The binding site on the DUF3850 domain-containing protein posed a problem of mixed chemistry. Aromatic and aliphatic side chains, which are favorably buried, lay among lysines, an arginine and acidic residues, which are costly to remove from water. A binder had to cover nonpolar surface while leaving the charges solvated or suitably paired.

Target sequence: MEIRKKTWPELFQKMCDGKKTTDLRLADFNIAEGDTLVLEEYDPTLKKYTGRTLRMNVKNLTKVQLMDFHTSEDIQKHGHWVIELEK

Starting design, a helical minibinder of 71 residues: MSILEVLKKILNGDYEVEDIQKVAMEVLRVSKKHGDKEGMKIVRKFVKNIATGEIFLKSVRALMKFFKKYS

All structures and effects on binding described here were computed, and none was measured in the laboratory. Each mutant was made from the baseline, the best design up to that point, and compared with it.

## Mutant 1: V47R

Binder V47, in helix 3, rested against target L66, M67 and I75 and formed a backbone hydrogen bond to H80. With V47R included, the binder was predicted to fall far short of the baseline, and the mutation was dropped. No reliable pose emerged from which to read new contacts. A long, charged arginine was probably a poor match for the nonpolar surroundings of the valine.

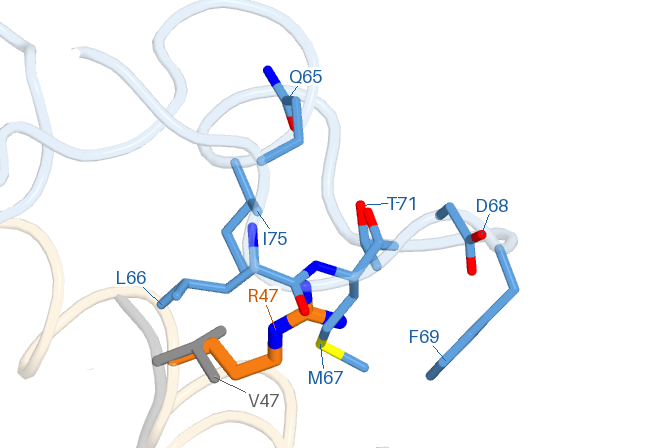
V47R laid onto the earlier design's pose near target L66, M67, F69 and I75, with the old side chain in gray, the new one in orange and target residues in blue. Throughout, dashed lines are the polar contacts of just the one model drawn; the text goes by what most predictions agree on, which may be fewer bonds.

## Mutant 2: Q21I and L57K

Binder Q21, in helix 2, contacted target L66, while L57, in helix 4, lay against target W8. Following Q21I and L57K, the binder was expected to bind far less tightly, and neither was kept. The complex could not be modelled with confidence. Placing a charge beside the tryptophan may have been costly, but this mutant could not separate the two mutations.

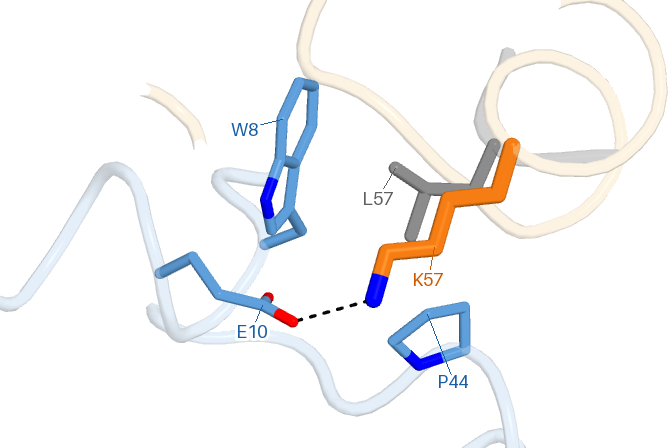
L57K with target W8, E10 and P44.

## Mutant 3: A51G

Binder A51, in the loop after helix 3, touched target R25 and hydrogen-bonded to it through the backbone. When modelled, A51G appeared to enhance binding, and this mutant became the baseline.

Glycine kept the hydrogen bond but gave up the packing. Elsewhere, binder E16 gained a salt bridge with target K20 and binder Q21 a hydrogen bond to the backbone of target L66, while binder V17, I20 and M40 lost contact with target V82, L24 and F69, respectively. Removing the methyl group may have let the loop, and with it the binder, settle differently.

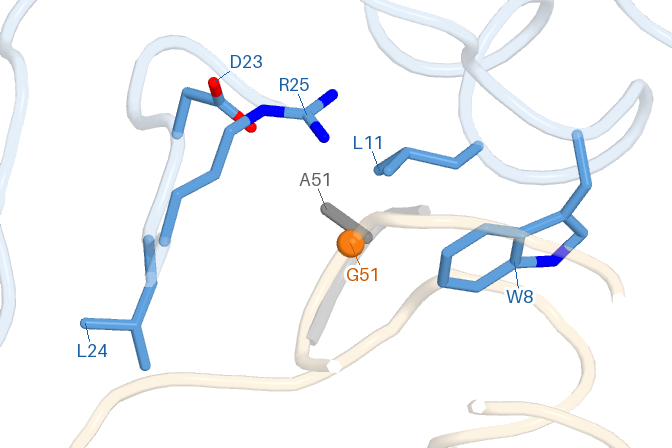
A51G with target D23, L24 and R25.

## Mutant 4: Y15I

Binder Y15, in the loop after helix 1, leaned on target W8 and K20 and made a backbone hydrogen bond to K20. By the model's reckoning, Y15I gave a much weaker binder, so the baseline stood. Isoleucine preserved the hydrogen bond and the W8 contact but no longer packed against K20. The shorter, branched side chain presumably could not span the surface covered by the ring.

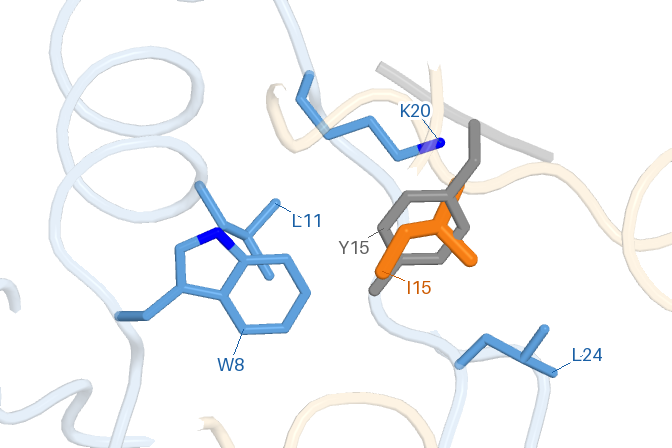
Y15I with target W8, L11, K20 and L24.

## Mutant 5: D14R

Binder D14, in the same loop, lay against target K14. As long as it carried D14R, the binder was predicted to underperform the baseline by a wide margin, and the mutation was discarded. Its placement on the target was uncertain. Repulsion was a plausible cause, since a positive side chain had replaced a negative one beside a lysine.

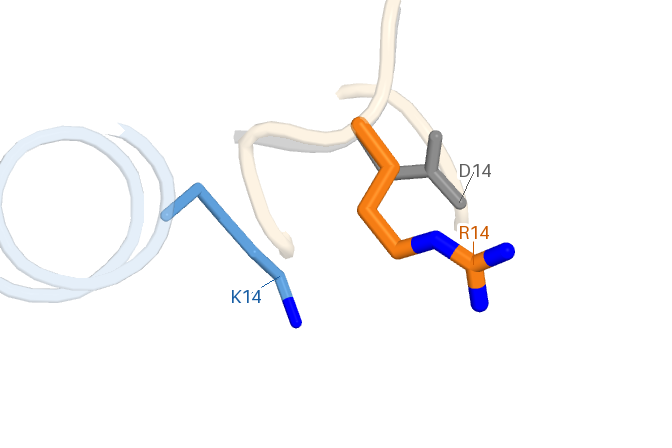
D14R with target K14.

## Mutant 6: N12F

Binder N12, in helix 1, only grazed target E10, L11 and K14. Following N12F, the binder was expected to bind about as tightly as the baseline, which was retained. The phenylalanine met target E10, binder V17 and I20 regained target V82 and L24, and binder E54 lost target P44. An aromatic ring probably had little to gain beside a charged residue at the rim of the site.

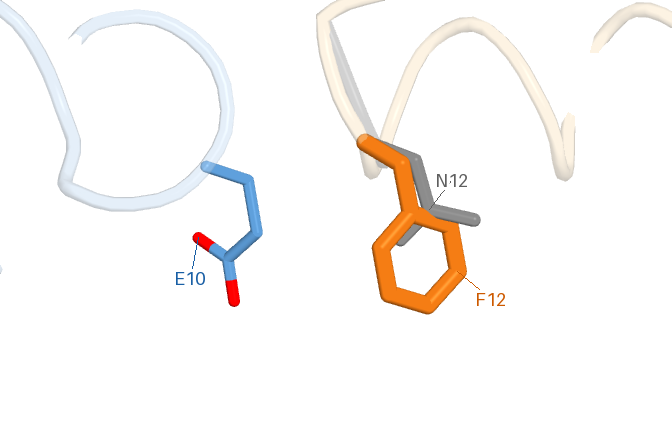
N12F with target E10.

## Mutant 7: N12E and A24Q

Binder N12 sat at the fringe of target E10, L11 and K14, and A24, in helix 2, touched target M67. Modelled together, N12E and A24Q appeared to improve binding, and both entered the baseline.

Binder E12 remained peripheral, whereas Q24 packed against target M67 and F69 and hydrogen-bonded to the M67 backbone. Binder E16 gained a hydrogen bond to target T22, binder M40 returned to target F69, and binder Q21 lost its packing and hydrogen bond with target L66. The reach and amide group of glutamine offered a plausible explanation, although this pair alone could not assign the credit.

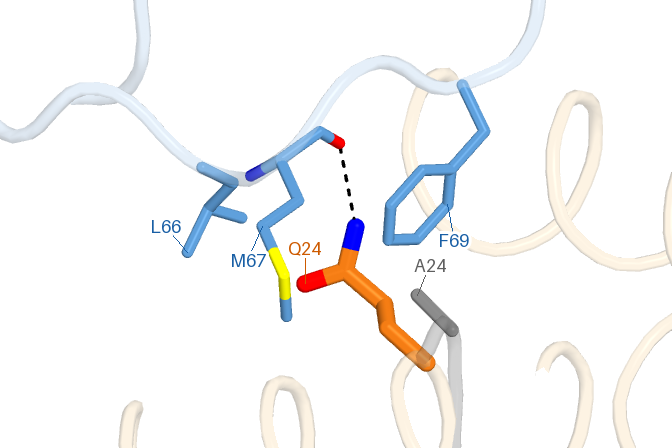
A24Q with target L66, M67 and F69.

## Mutant 8: E12W

Binder E12 made only glancing contact with target E10, L11 and K14. The model rated the E12W mutant a weaker binder than the baseline, and it was set aside. Tryptophan engaged those residues just as faintly. The contacts did not explain the loss, and aromatic character alone was an unlikely cause, because phenylalanine had been tolerated here.

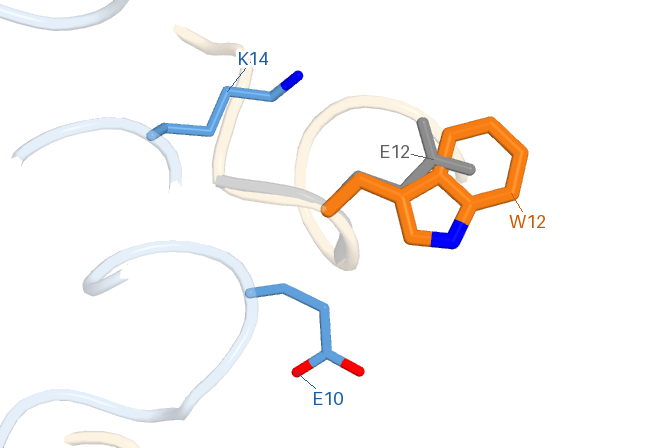
E12W with target E10 and K14.

## Mutant 9: M40E and L57K

Binder M40, in helix 3, lay against target F69 and H70, and binder L57 against target W8. With M40E and L57K present, the binder was predicted to perform far below the baseline, and both were rejected. No dependable bound arrangement was obtained. Each mutation put a charge where a nonpolar side chain had met a ring, so either or both could have been responsible.

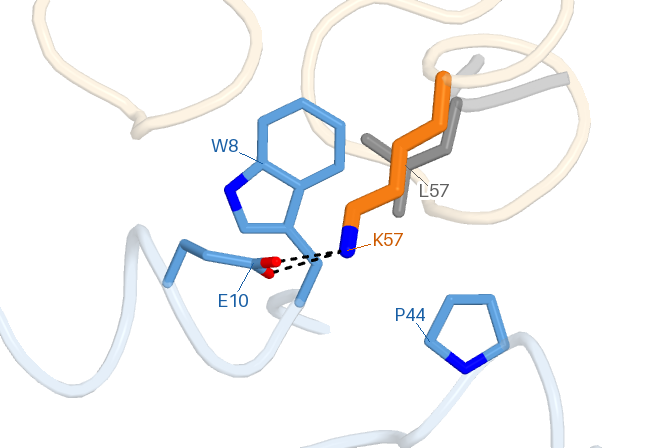
L57K beside target W8, E10 and P44.

## Mutant 10: R44N and I50E

Binder R44, in helix 3, contacted target H70, and I50, in the following loop, contacted target L24. After R44N and I50E, much looser binding was expected, and the baseline was unchanged. The model could not settle on a position for the binder. A carboxylate facing leucine and the shorter reach of asparagine were both possible liabilities, but neither was tested alone.

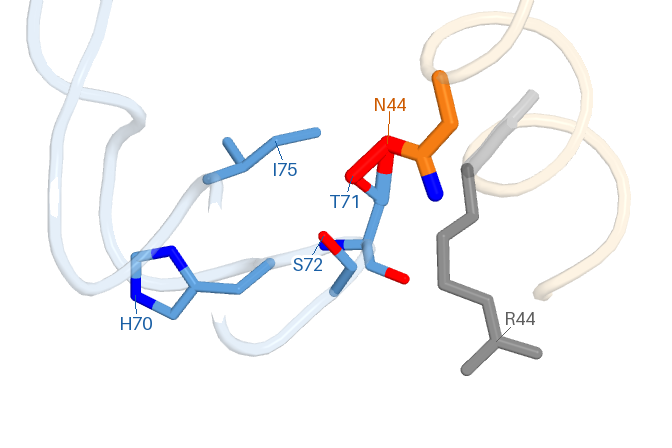
R44N with target H70, T71, S72 and I75.

## Mutant 11: G53P

Binder G53, in the loop leading into helix 4, scarcely reached target W8. In the model, G53P appeared to strengthen binding, and it was carried forward.

The proline ring nestled against target K6, W8 and Y42. Neighboring binder E54 exchanged a salt bridge with target K47 for packing and a hydrogen bond with target Y42. Proline likely supplied nonpolar surface to the aromatic rings, and it may also have stiffened the entry to the helix.

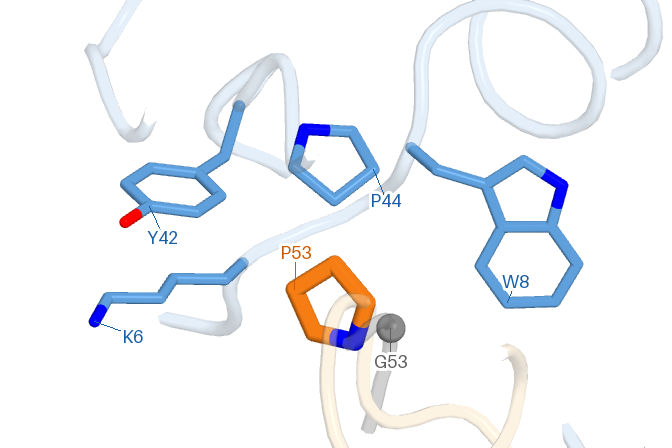
G53P with target K6, W8, Y42 and P44.

## Mutant 12: L57K

Binder L57, which rested on target W8, was here mutated alone. By the model's estimate, the L57K mutant was a far weaker binder, and it was not adopted.

Lysine still touched target W8 and added a salt bridge with target E10. Binder V43 gained target F69, while binder Q21 lost target M67. The ion pair apparently could not compensate for replacing leucine beside the tryptophan. L57K might therefore have sufficed to weaken predicted binding in mutants 2 and 9, although the effects of Q21I and M40E remained unknown.

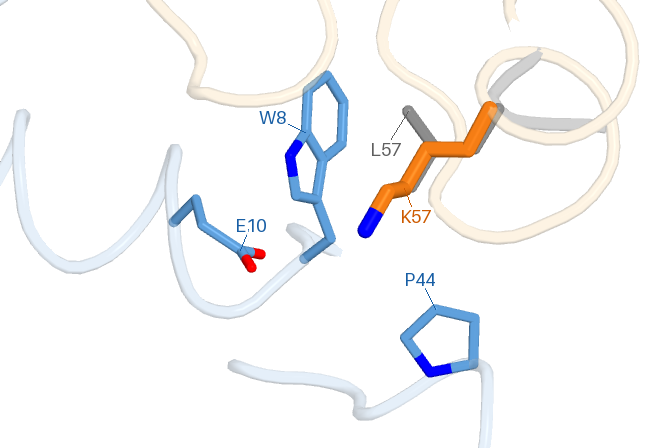
L57K near target W8, E10 and P44.

## Mutant 13: E12N

E12N restored the starting residue where binder E12 skirted target E10, L11 and K14. With this reversion included, the binder was predicted to track the baseline closely, and E12 stayed. Asparagine was equally peripheral. The result suggested that A24Q had supplied the gain in mutant 7, although this comparison was made with P53 also present.

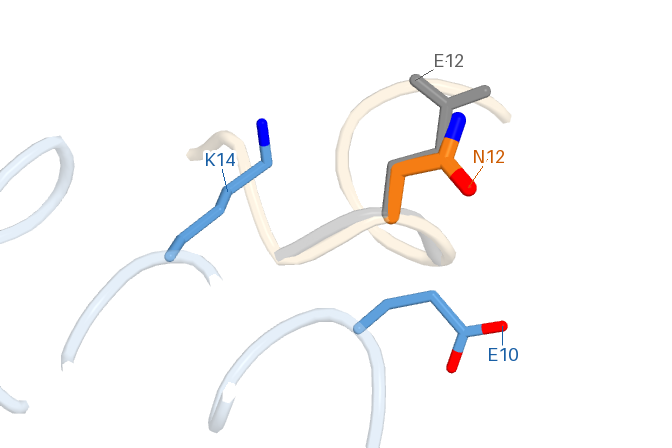
E12N with target E10 and K14.

## Mutant 14: V47T and F56Q

Binder V47 contacted target L66 and I75, with a backbone hydrogen bond to H80, and binder F56, in helix 4, lay on target W8. Following V47T and F56Q, the binder was expected to hold the target far less tightly, and neither was retained.

Both new residues kept the contacts of the old ones. Binder V43 gained target F69, but binder Q21 and M25 lost target M67, and binder M40 lost target H70. Burying polar groups against nonpolar surface probably carried a desolvation cost, which could not be apportioned between the mutations.

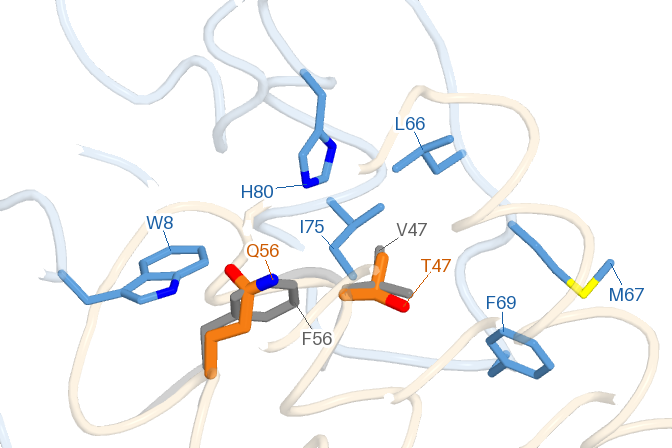
V47T and F56Q with target W8, L66, I75 and H80.

## Mutant 15: G51D

Binder G51 formed a backbone hydrogen bond to target R25. When G51D was modelled, it appeared to impair binding, so glycine remained.

Aspartate formed salt bridges with target K5 and R25 and packed against R25, but it lost the backbone hydrogen bond and approached the like charge of target D28. Packing also shifted elsewhere, with gains at binder V17, V43 and I50 and losses at Q21, M40 and K48. Repulsion and the missing hydrogen bond may have outweighed the new ion pairs. Since alanine had also ranked below glycine, this loop position seemed best suited to having no side chain.

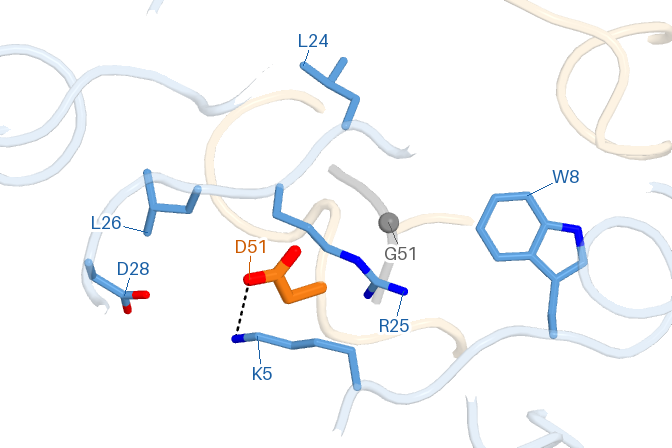
G51D with target K5, R25 and D28.

## Mutant 16: M25G

Binder M25, in helix 2, lay across target M67 and F69. The model judged the M25G mutant about as good a binder as the baseline, which stayed in place. Glycine made no consistent contact with the target. Binder Q21 also lost target M67, while binder K48 gained target I75. The methionine's contacts seemed dispensable, perhaps because binder Q24 and L28 covered the same patch.

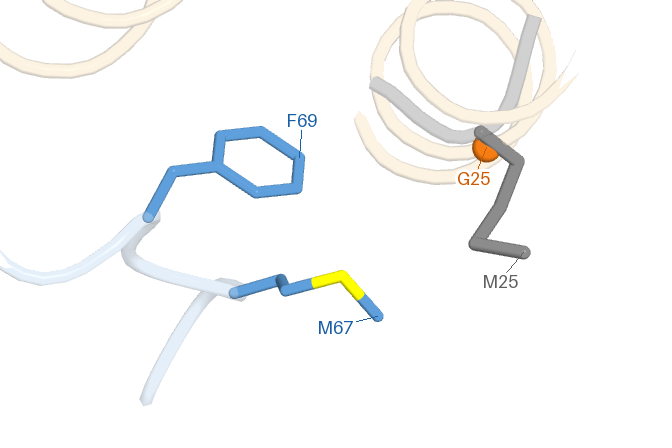
M25G with target M67 and F69.

## Mutant 17: G13Q

Binder G13, in the loop just after helix 1, brushed target W8, L11, K14 and K20. As long as G13Q was included, the binder was predicted to trail far behind the baseline, and the mutation was not kept. The pose was too uncertain to assign contacts. Glycine may have permitted a turn or a close approach to the target that glutamine could not.

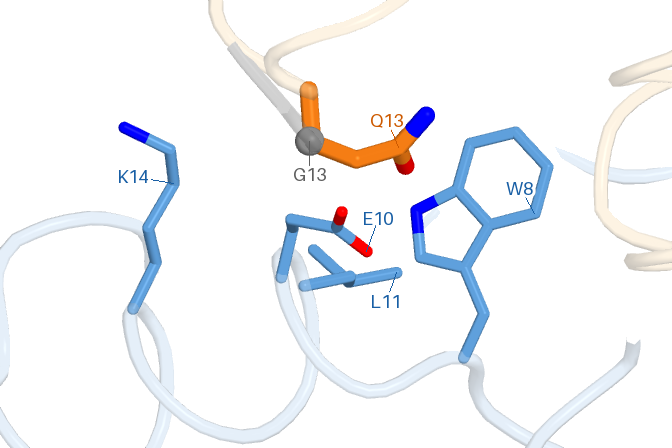
G13Q with target W8, E10, L11 and K14.

## Final design and preferences of the site

The best design was mutant 11, which carried N12E, A24Q, A51G and G53P. It ranked far above the start in predicted binding, and its interface was modelled with confidence.

Final sequence: MSILEVLKKILEGDYEVEDIQKVQMEVLRVSKKHGDKEGMKIVRKFVKNIGTPEIFLKSVRALMKFFKKYS

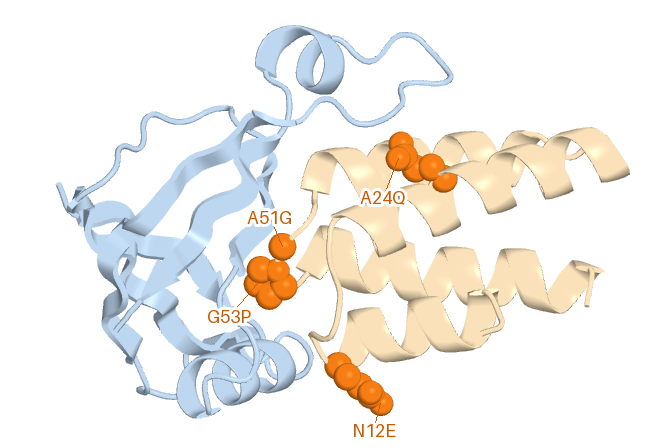
The whole final complex, with the target in pale blue, the binder in pale orange and side chains that differ from the start as orange spheres.

The predictions favored nonpolar and aromatic cover around target W8, supplied by binder Y15, P53, F56 and L57. Single mutations supported tyrosine at 15, proline at 53 and leucine at 57, whereas F56 was changed only in a pair. At target L66 and I75, they favored a compact nonpolar residue at binder position 47, and nearby, by inference, a glutamine at 24 able to reach the backbone of target M67. Binder M40 and I50 added packing against target F69 and L24, respectively, though their individual importance was unresolved.

In the binder's loops, the predictions favored glycine at 13 and 51, and aspartate over arginine at 14, facing target K14. Backbone hydrogen bonds ran from binder Y15, V47 and G51 to target K20, H80 and R25. Binder position 25 tolerated glycine, and position 12 accepted asparagine, glutamate or phenylalanine, though tryptophan fared worse. The predictions disfavored charged or polar replacements for the nonpolar anchors, as well as like charges near target K14 or D28. New salt bridges did not rescue mutants that gave up a well-placed leucine or a backbone hydrogen bond.